Fitting a minibinder to a Campylobacter hydrolase

How does a small helical protein hold on to a surface where greasy side chains lie among amides and charges? Covering hydrocarbon releases water favorably, but any polar group buried along with it needs a new partner. That is the problem posed by a patch of helices and loops on our target, an SGNH/GDSL hydrolase family protein from Campylobacter.

The target sequence is: MEIVLLGGSNSVVKNGLRIGLEHKNTILHNFALGLSTSLQNLYELIRHEKIIKNADFIISESNINDYLSPIDTTILLRNIDYFYEQLYKMQKTTIVLILPIPAQNDKAKAINETHRKNCYHYGFNLIDVDLYFKQNNLYAFDQNYKFHPIPLAMQELGKNIINHLNHFKKSKENISCSKRKYF

Our starting binder has 63 residues: MKEEYLKKIAQIAKELKEKKGKITEKDLRKLIGIYSMFNLPQEELTVEEQKELIKKAIKKYAE

Predicted structure:
Amino acid sequence: MEIVLLGGSNSVVKNGLRIGLEHKNTILHNFALGLSTSLQNLYELIRHEKIIKNADFIISESNINDYLSPIDTTILLRNIDYFYEQLYKMQKTTIVLILPIPAQNDKAKAINETHRKNCYHYGFNLIDVDLYFKQNNLYAFDQNYKFHPIPLAMQELGKNIINHLNHFKKSKENISCSKRKYF
Amino acid sequence: MKEEYLKKIAQIAKELKEKKGKITEKDLRKLIGIYSMFNLPQEELTVEEQKELIKKAIKKYAE
Repeated sequence: MEIVLLGGSNSVVKNGLRIGLEHKNTILHNFALGLSTSLQNLYELIRHEKIIKNADFIISESNINDYLSPIDTTILLRNIDYFYEQLYKMQKTTIVLILPIPAQNDKAKAINETHRKNCYHYGFNLIDVDLYFKQNNLYAFDQNYKFHPIPLAMQELGKNIINHLNHFKKSKENISCSKRKYF
Repeated sequence: MKEEYLKKIAQIAKELKEKKGKITEKDLRKLIGIYSMFNLPQEELTVEEQKELIKKAIKKYAE
């Protein structure tokens, strides 16, 4: 069983999500890079297309690094939309993580809602940790860096994803996609 | 698995208490957030059920 990870700093952290996703009966293709926005994950998606099209699952996270990006918000949201369109074209069972943004400003809301809307639109599996934490007034980061849940917690999330792989659903069929490409 | 994770969470709680003199309500919300990764994405336990498990673990392992 082959799994592709597209992610940013939360996917690169040692002893965190990556370790939780490791299992003796799986191959993890970890394409995560520090500071990866949706645009960087799009680049990884395109350049590793052959590996990704042969994988069984895609796990994707970028909402934290999208929020931290200094790019104009309108452009950022358009990049997120285009990333999800290209992700859908891979036709793989996809799990999206929305990790907790420790902020409640308009930028954070717009980014997370854009991720949520695309997951709903394409029928991707969504693990929305940000919404769960905000609805229940919870958090899992240490005081030194609020954009990373502690590695122990992320490792457990990864283990739970692996333990529930057979419960994740394929994306919707016959969703119309734009002919336009970003280069 | 569950008991081992609760023991680690109780150790975090012990370190907070040693540093700050007590475990605040904010600290408890952090500990619940950390535990919830065992409970996501299935959400089998309510927040209150998770809170009670953590309080018991703190009493058991982090006196």

Every structure and outcome here comes from computation, with no assay behind it. Each candidate carries several substitutions in the binder and is compared with the template, the best design so far. At the outset, the binder's second helix and the loop after it make most of the contacts, with the first and third helices at the flanks.

We begin with I12Q, S36H and F38H, and predicted affinity decreases sharply. In the template, Ile12 grazes the target's Ile150 and Leu152, Ser36 lies against its Tyr132, and the backbone of Phe38 hydrogen-bonds to its Asn160. The candidate has no reliable pose, so we cannot say which contacts give way.

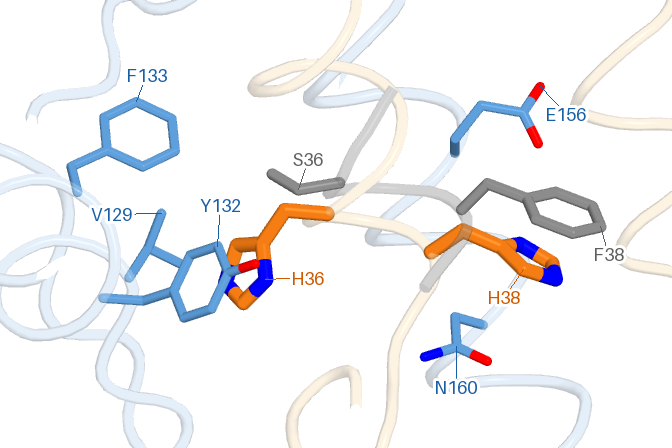
F38H and S36H near the target's Tyr132, Phe133 and Asn160, with old side chains gray, new ones orange and target residues blue. Each close-up shows one of several predicted models, with close polar atoms joined by dashes; the discussion ignores those that don't recur across predictions.

I12W, G33N and V47L bring a large predicted loss, again with no dependable placement. All three add bulk. The binder's Gly33 sits just off the target's Phe133 and Leu138, where a side chain may not fit, though the other two substitutions could also contribute.

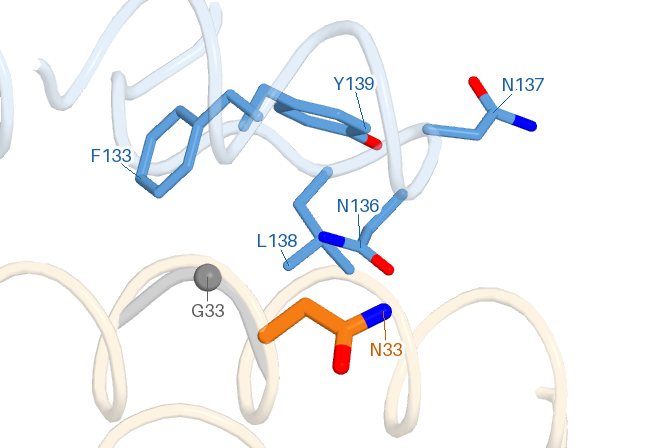
G33N, overlaid on the template's pose, beside the target's Phe133, Leu138 and Tyr139.

With Y5K, K30Q, K59E and A62I, predicted affinity increases. Gln30 does what Lys30 did, resting on the target's Tyr139 and hydrogen-bonding to its Phe141 backbone, so that role needs no positive charge. Lys5 gives up the tyrosine's packing against the target's Leu152 and only brushes Glu156 and Asn160. Binder positions 59 and 62 make no lasting contact. The contacts do not explain the gain, but all four substitutions enter the template.

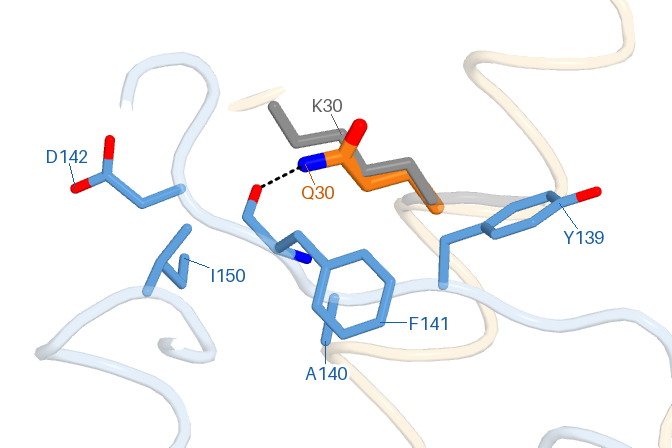
K30Q beside the target's Tyr139, Ala140 and Phe141.

The combination S36N, Q50A and E52K is predicted to stabilize the complex. Asn36 lies against the target's Tyr132 as serine did, Ala50 gives up a hydrogen bond to that tyrosine, and position 52 stays out of contact. Elsewhere, the binder's Arg29, Leu40 and Pro41 gain contacts with the target's Leu138, Ile127 and Asn160, respectively, while the binder's Gln42 lets go of the target's His164. A slight reseating may be the benefit. We carry all three forward, and this becomes the template.

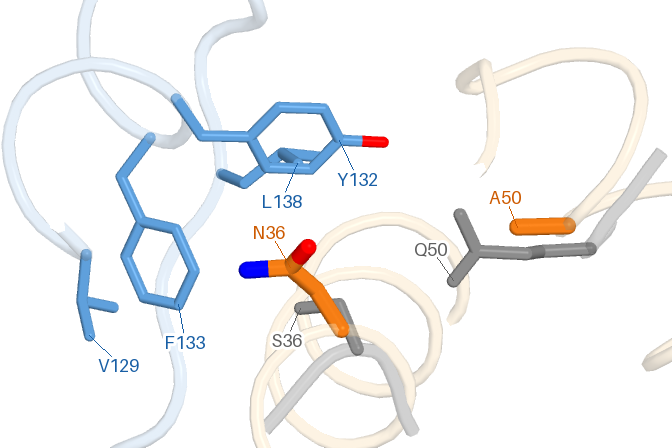
S36N and Q50A with the target's Val129, Tyr132 and Phe133.

M37F, F38H and N39H give a large predicted loss and no trustworthy pose. The template's Met37 nestles among the target's Val129, Phe133, Pro149 and Ala153, while its Phe38 covers Leu152, Ala153 and Glu156. A rigid ring may fit worse than flexible methionine, and histidine is a more polar cover than phenylalanine.

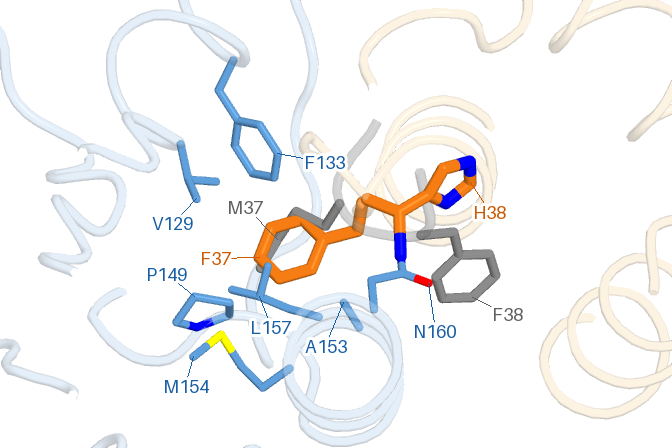
M37F and F38H among the target's Val129, Phe133, Pro149 and Ala153.

For K5E, D27N, I34H and N36T, predicted affinity decreases steeply, and the binder's placement is uncertain. Its Ile34 had rested on the target's Ala140 and Ile150, nonpolar partners that offer a histidine little. Glu5 could also bring negative charge near the target's Glu156.

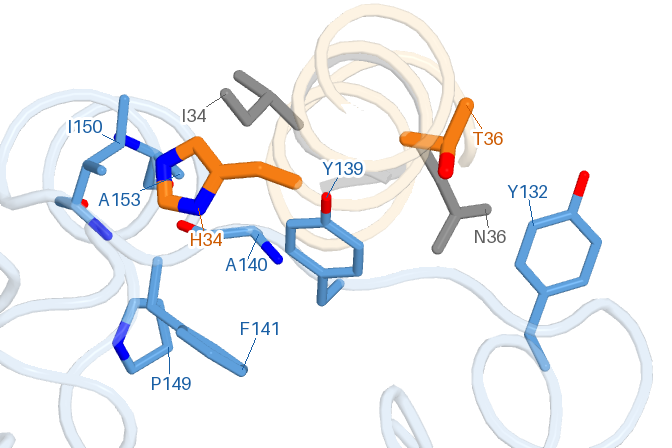
N36T and I34H, overlaid on the template's pose, near the target's Tyr132, Ala140 and Ile150.

K26E, I34V, N36A and M37Y are predicted to destabilize the complex greatly. Here we do have a pose to read. The binder's Tyr37 keeps methionine's partners and reaches further, to the target's Pro100, Met154 and Leu157 among others. Yet the shorter Val34 now only skims the target's Ala140 and Ile150, and Gln30 loses its hydrogen bond to the target's Phe141 backbone. Glu26 and Ala36 stay in touch with their target tyrosines. Perhaps the larger ring at 37 dislodges its neighbors; more contact at one position need not mean a better interface.

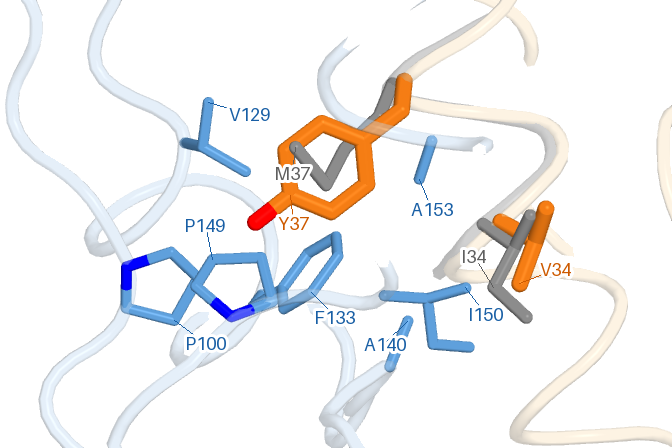
M37Y and I34V among the target's Pro100, Phe133, Ala140 and Ile150.

Next come Q30R, L40G and L45F, a large predicted loss without a credible pose. Glycine removes the side chain that the binder's Leu40 laid against the target's Ile127. It may also loosen a loop whose backbone hydrogen-bonds to the target's Asn160 and Tyr132.

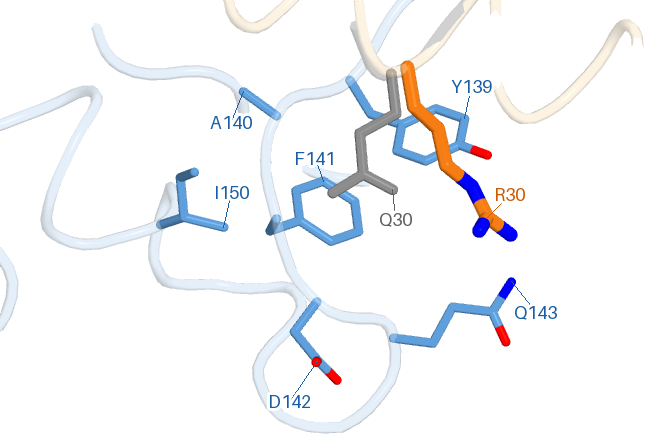
Q30R, overlaid on the template's pose, beside the target's Tyr139, Phe141 and Asp142.

Predicted affinity decreases heavily with K8R, R29T, I34V and L40H, and no pose is well supported. Arginine could in principle keep the salt bridge from the binder's Lys8 to the target's Glu156, though the target's Lys159 is close by. Threonine, however, may be too short to replace Arg29 at the target's Asn137 backbone, and two hydrophobic contacts are altered as well.

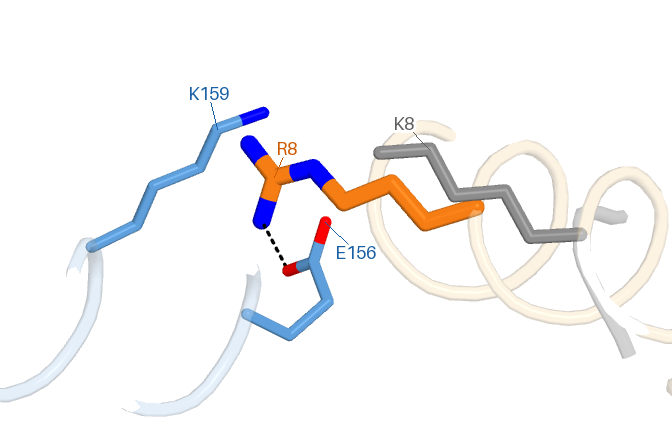
K8R with the target's Glu156 and Lys159.

K26M, F38Q and N39Y are predicted to destabilize the complex severely, leaving its geometry unresolved. The binder's Lys26 lay along the target's Tyr139, and Asn39 was peripheral. Glutamine at 38 replaces the ring over the target's Leu152 and Ala153 with a polar amide, a plausible cost.

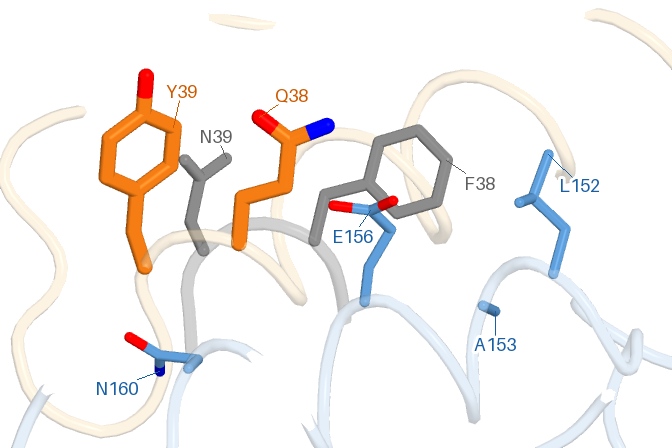
F38Q and N39Y near the target's Leu152, Ala153, Glu156 and Asn160.

K26Y, N36A and E44D produce a clear but more moderate predicted loss. The binder's Tyr26 still touches the target's Tyr139, but the backbone hydrogen bond from that position disappears. Ala36 stays against the target's Tyr132, whereas Asp44, one methylene shorter than glutamate, no longer holds that contact. The binder's Leu40 also shifts from the target's Ile127 to Val129, and its Pro41 leaves Phe168. Several small slips may add up.

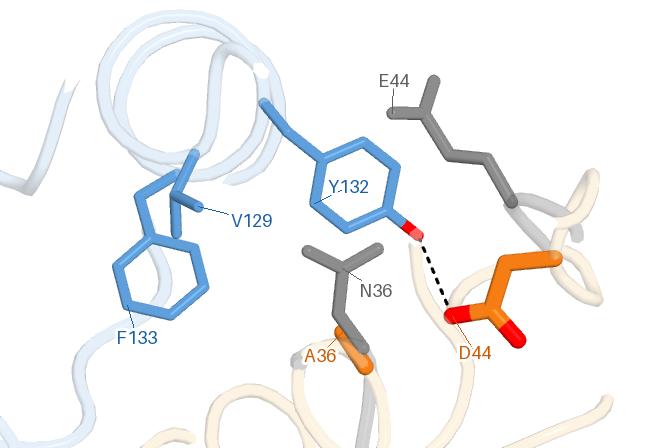
N36A and E44D near the target's Val129, Tyr132 and Phe133.

With I12L, R29H, G33E and P41D, we see a large predicted loss and no settled pose. The template's Pro41 fits against the target's Ile127, Asn160, His164 and Phe168. Aspartate would put charge on that partly hydrophobic surface, and Glu33 would add another where there was only glycine.

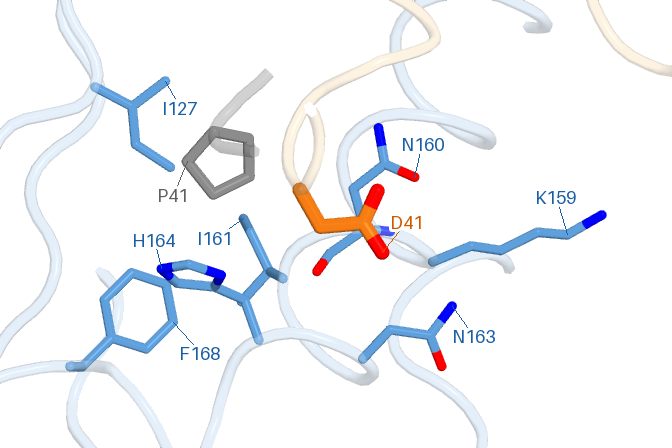
P41D, overlaid on the template's pose, among the target's Ile127, Asn160, His164 and Phe168.

K5S, F38V and E44M make predicted affinity decrease markedly, with the docking left in doubt. Valine preserves hydrophobicity at binder position 38, but it is short and less comfortable in a helix. It may not span the target's Leu152, Ala153 and Glu156 as the ring does.

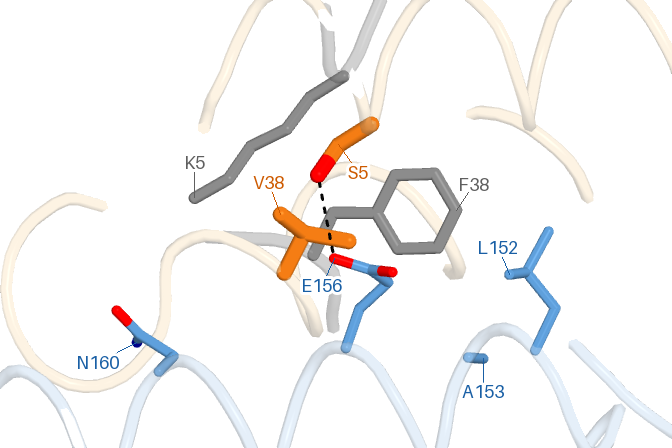
F38V and K5S near the target's Leu152, Ala153 and Glu156.

The set I34R, M37E, N39R and V47K is predicted to destabilize the complex strongly, and yields no convincing pose. Binder positions 34 and 37 faced nonpolar target side chains, where charges would probably be costly to strip of water. Lysine also replaces the valine that leaned on the target's Asn136.

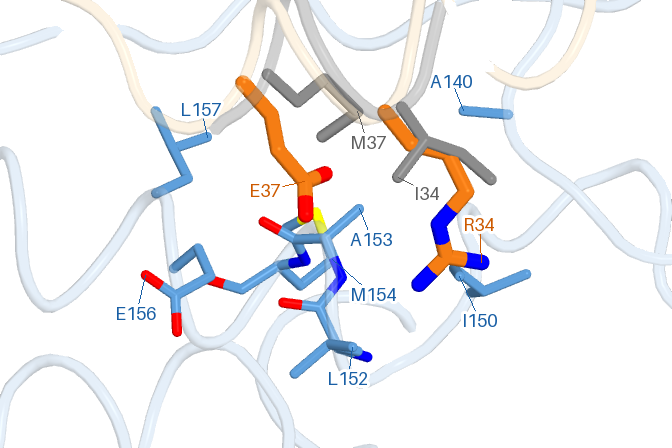
M37E and I34R, overlaid on the template's pose, near the target's Ala140, Ile150, Ala153 and Leu157.

L40M, P41D and Q42R incur a large predicted loss, and the binder cannot be placed with confidence. All three template residues contact the target's Asn160, with Leu40 and Gln42 hydrogen-bonding to it. Removing the proline between them may relax the loop that presents these groups.

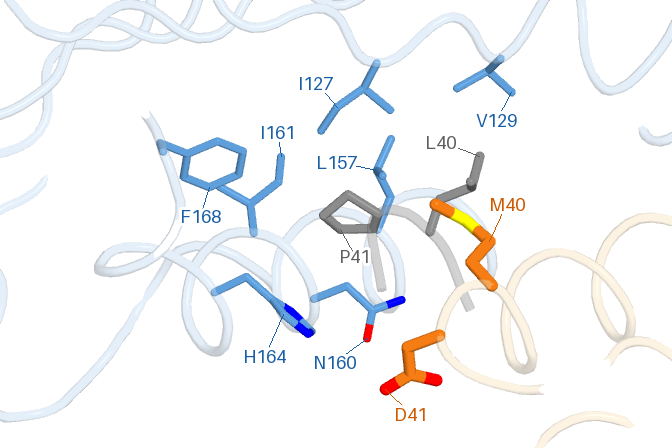
L40M and P41D near the target's Ile127, Asn160, His164 and Phe168.

For K5Y, L40V and V47I, predicted affinity decreases sharply, with no firm pose. Tyr5 was compatible with a pose in the starting binder, so suspicion falls more on the other two. Valine at 40 may fall short of the target's Ile127, but the old contacts cannot settle this.

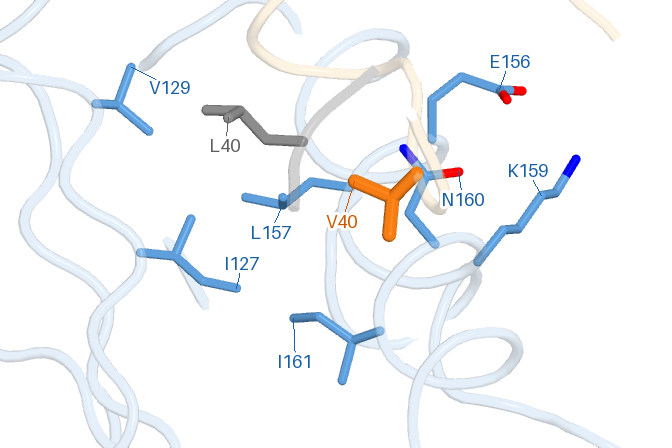
L40V, overlaid on the template's pose, near the target's Ile127, Val129 and Asn160.

F38L, L40H and E44Y also amount to a large predicted loss with an undetermined pose. The binder trades its flat ring at 38 for a branched chain, puts a polar group at 40 by the target's Ile127, and changes a partner of the target's Tyr132. Any of these could contribute.

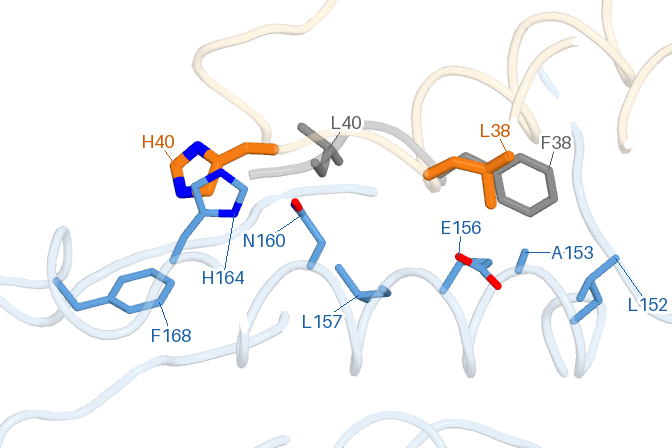
F38L and L40H near the target's Leu152, Ala153, Leu157 and Asn160.

The best design overall therefore carries Y5K, K30Q, S36N, Q50A, E52K, K59E and A62I. It represents a large predicted gain over the start, and its interface is modelled with confidence.

Its sequence is: MKEEKLKKIAQIAKELKEKKGKITEKDLRQLIGIYNMFNLPQEELTVEEAKKLIKKAIEKYIE

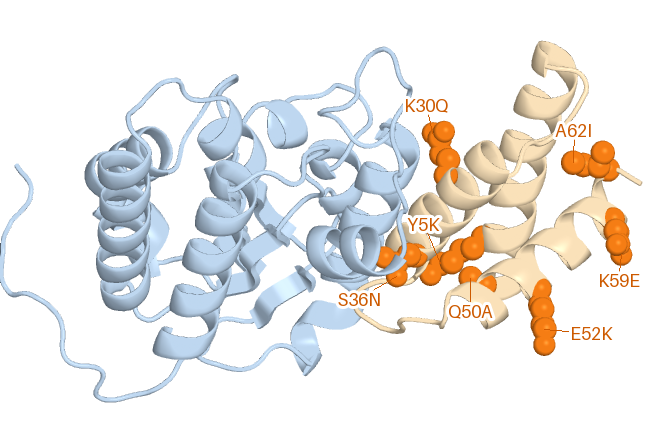
The whole final complex, with the target pale blue, the binder pale orange and side chains that differ from the start as orange spheres.

So what does this target want? Because substitutions always came in groups, the preferences are inferences. The predictions favor a closely fitted hydrophobic center on the binder: Ile34 against the target's Ala140 and Ile150, flexible Met37 among its Val129, Phe133, Pro149 and Ala153, and aromatic Phe38 over its Leu152 and Ala153. They favor glycine at binder position 33, and a loop in which Leu40 and Pro41 cover the target's Ile127 while hydrogen bonds engage its Asn160.

Around that center, the predictions favor long polar side chains at binder positions 26, 29 and 30 along the target's Asn137 to Phe141 loop, Lys8 paired with the target's Glu156, and Asn36 and Glu44 against its Tyr132. They argue against putting charged or polar groups in the hydrophobic center, shortening its side chains, crowding positions 33 and 37, or replacing the loop's leucine and proline.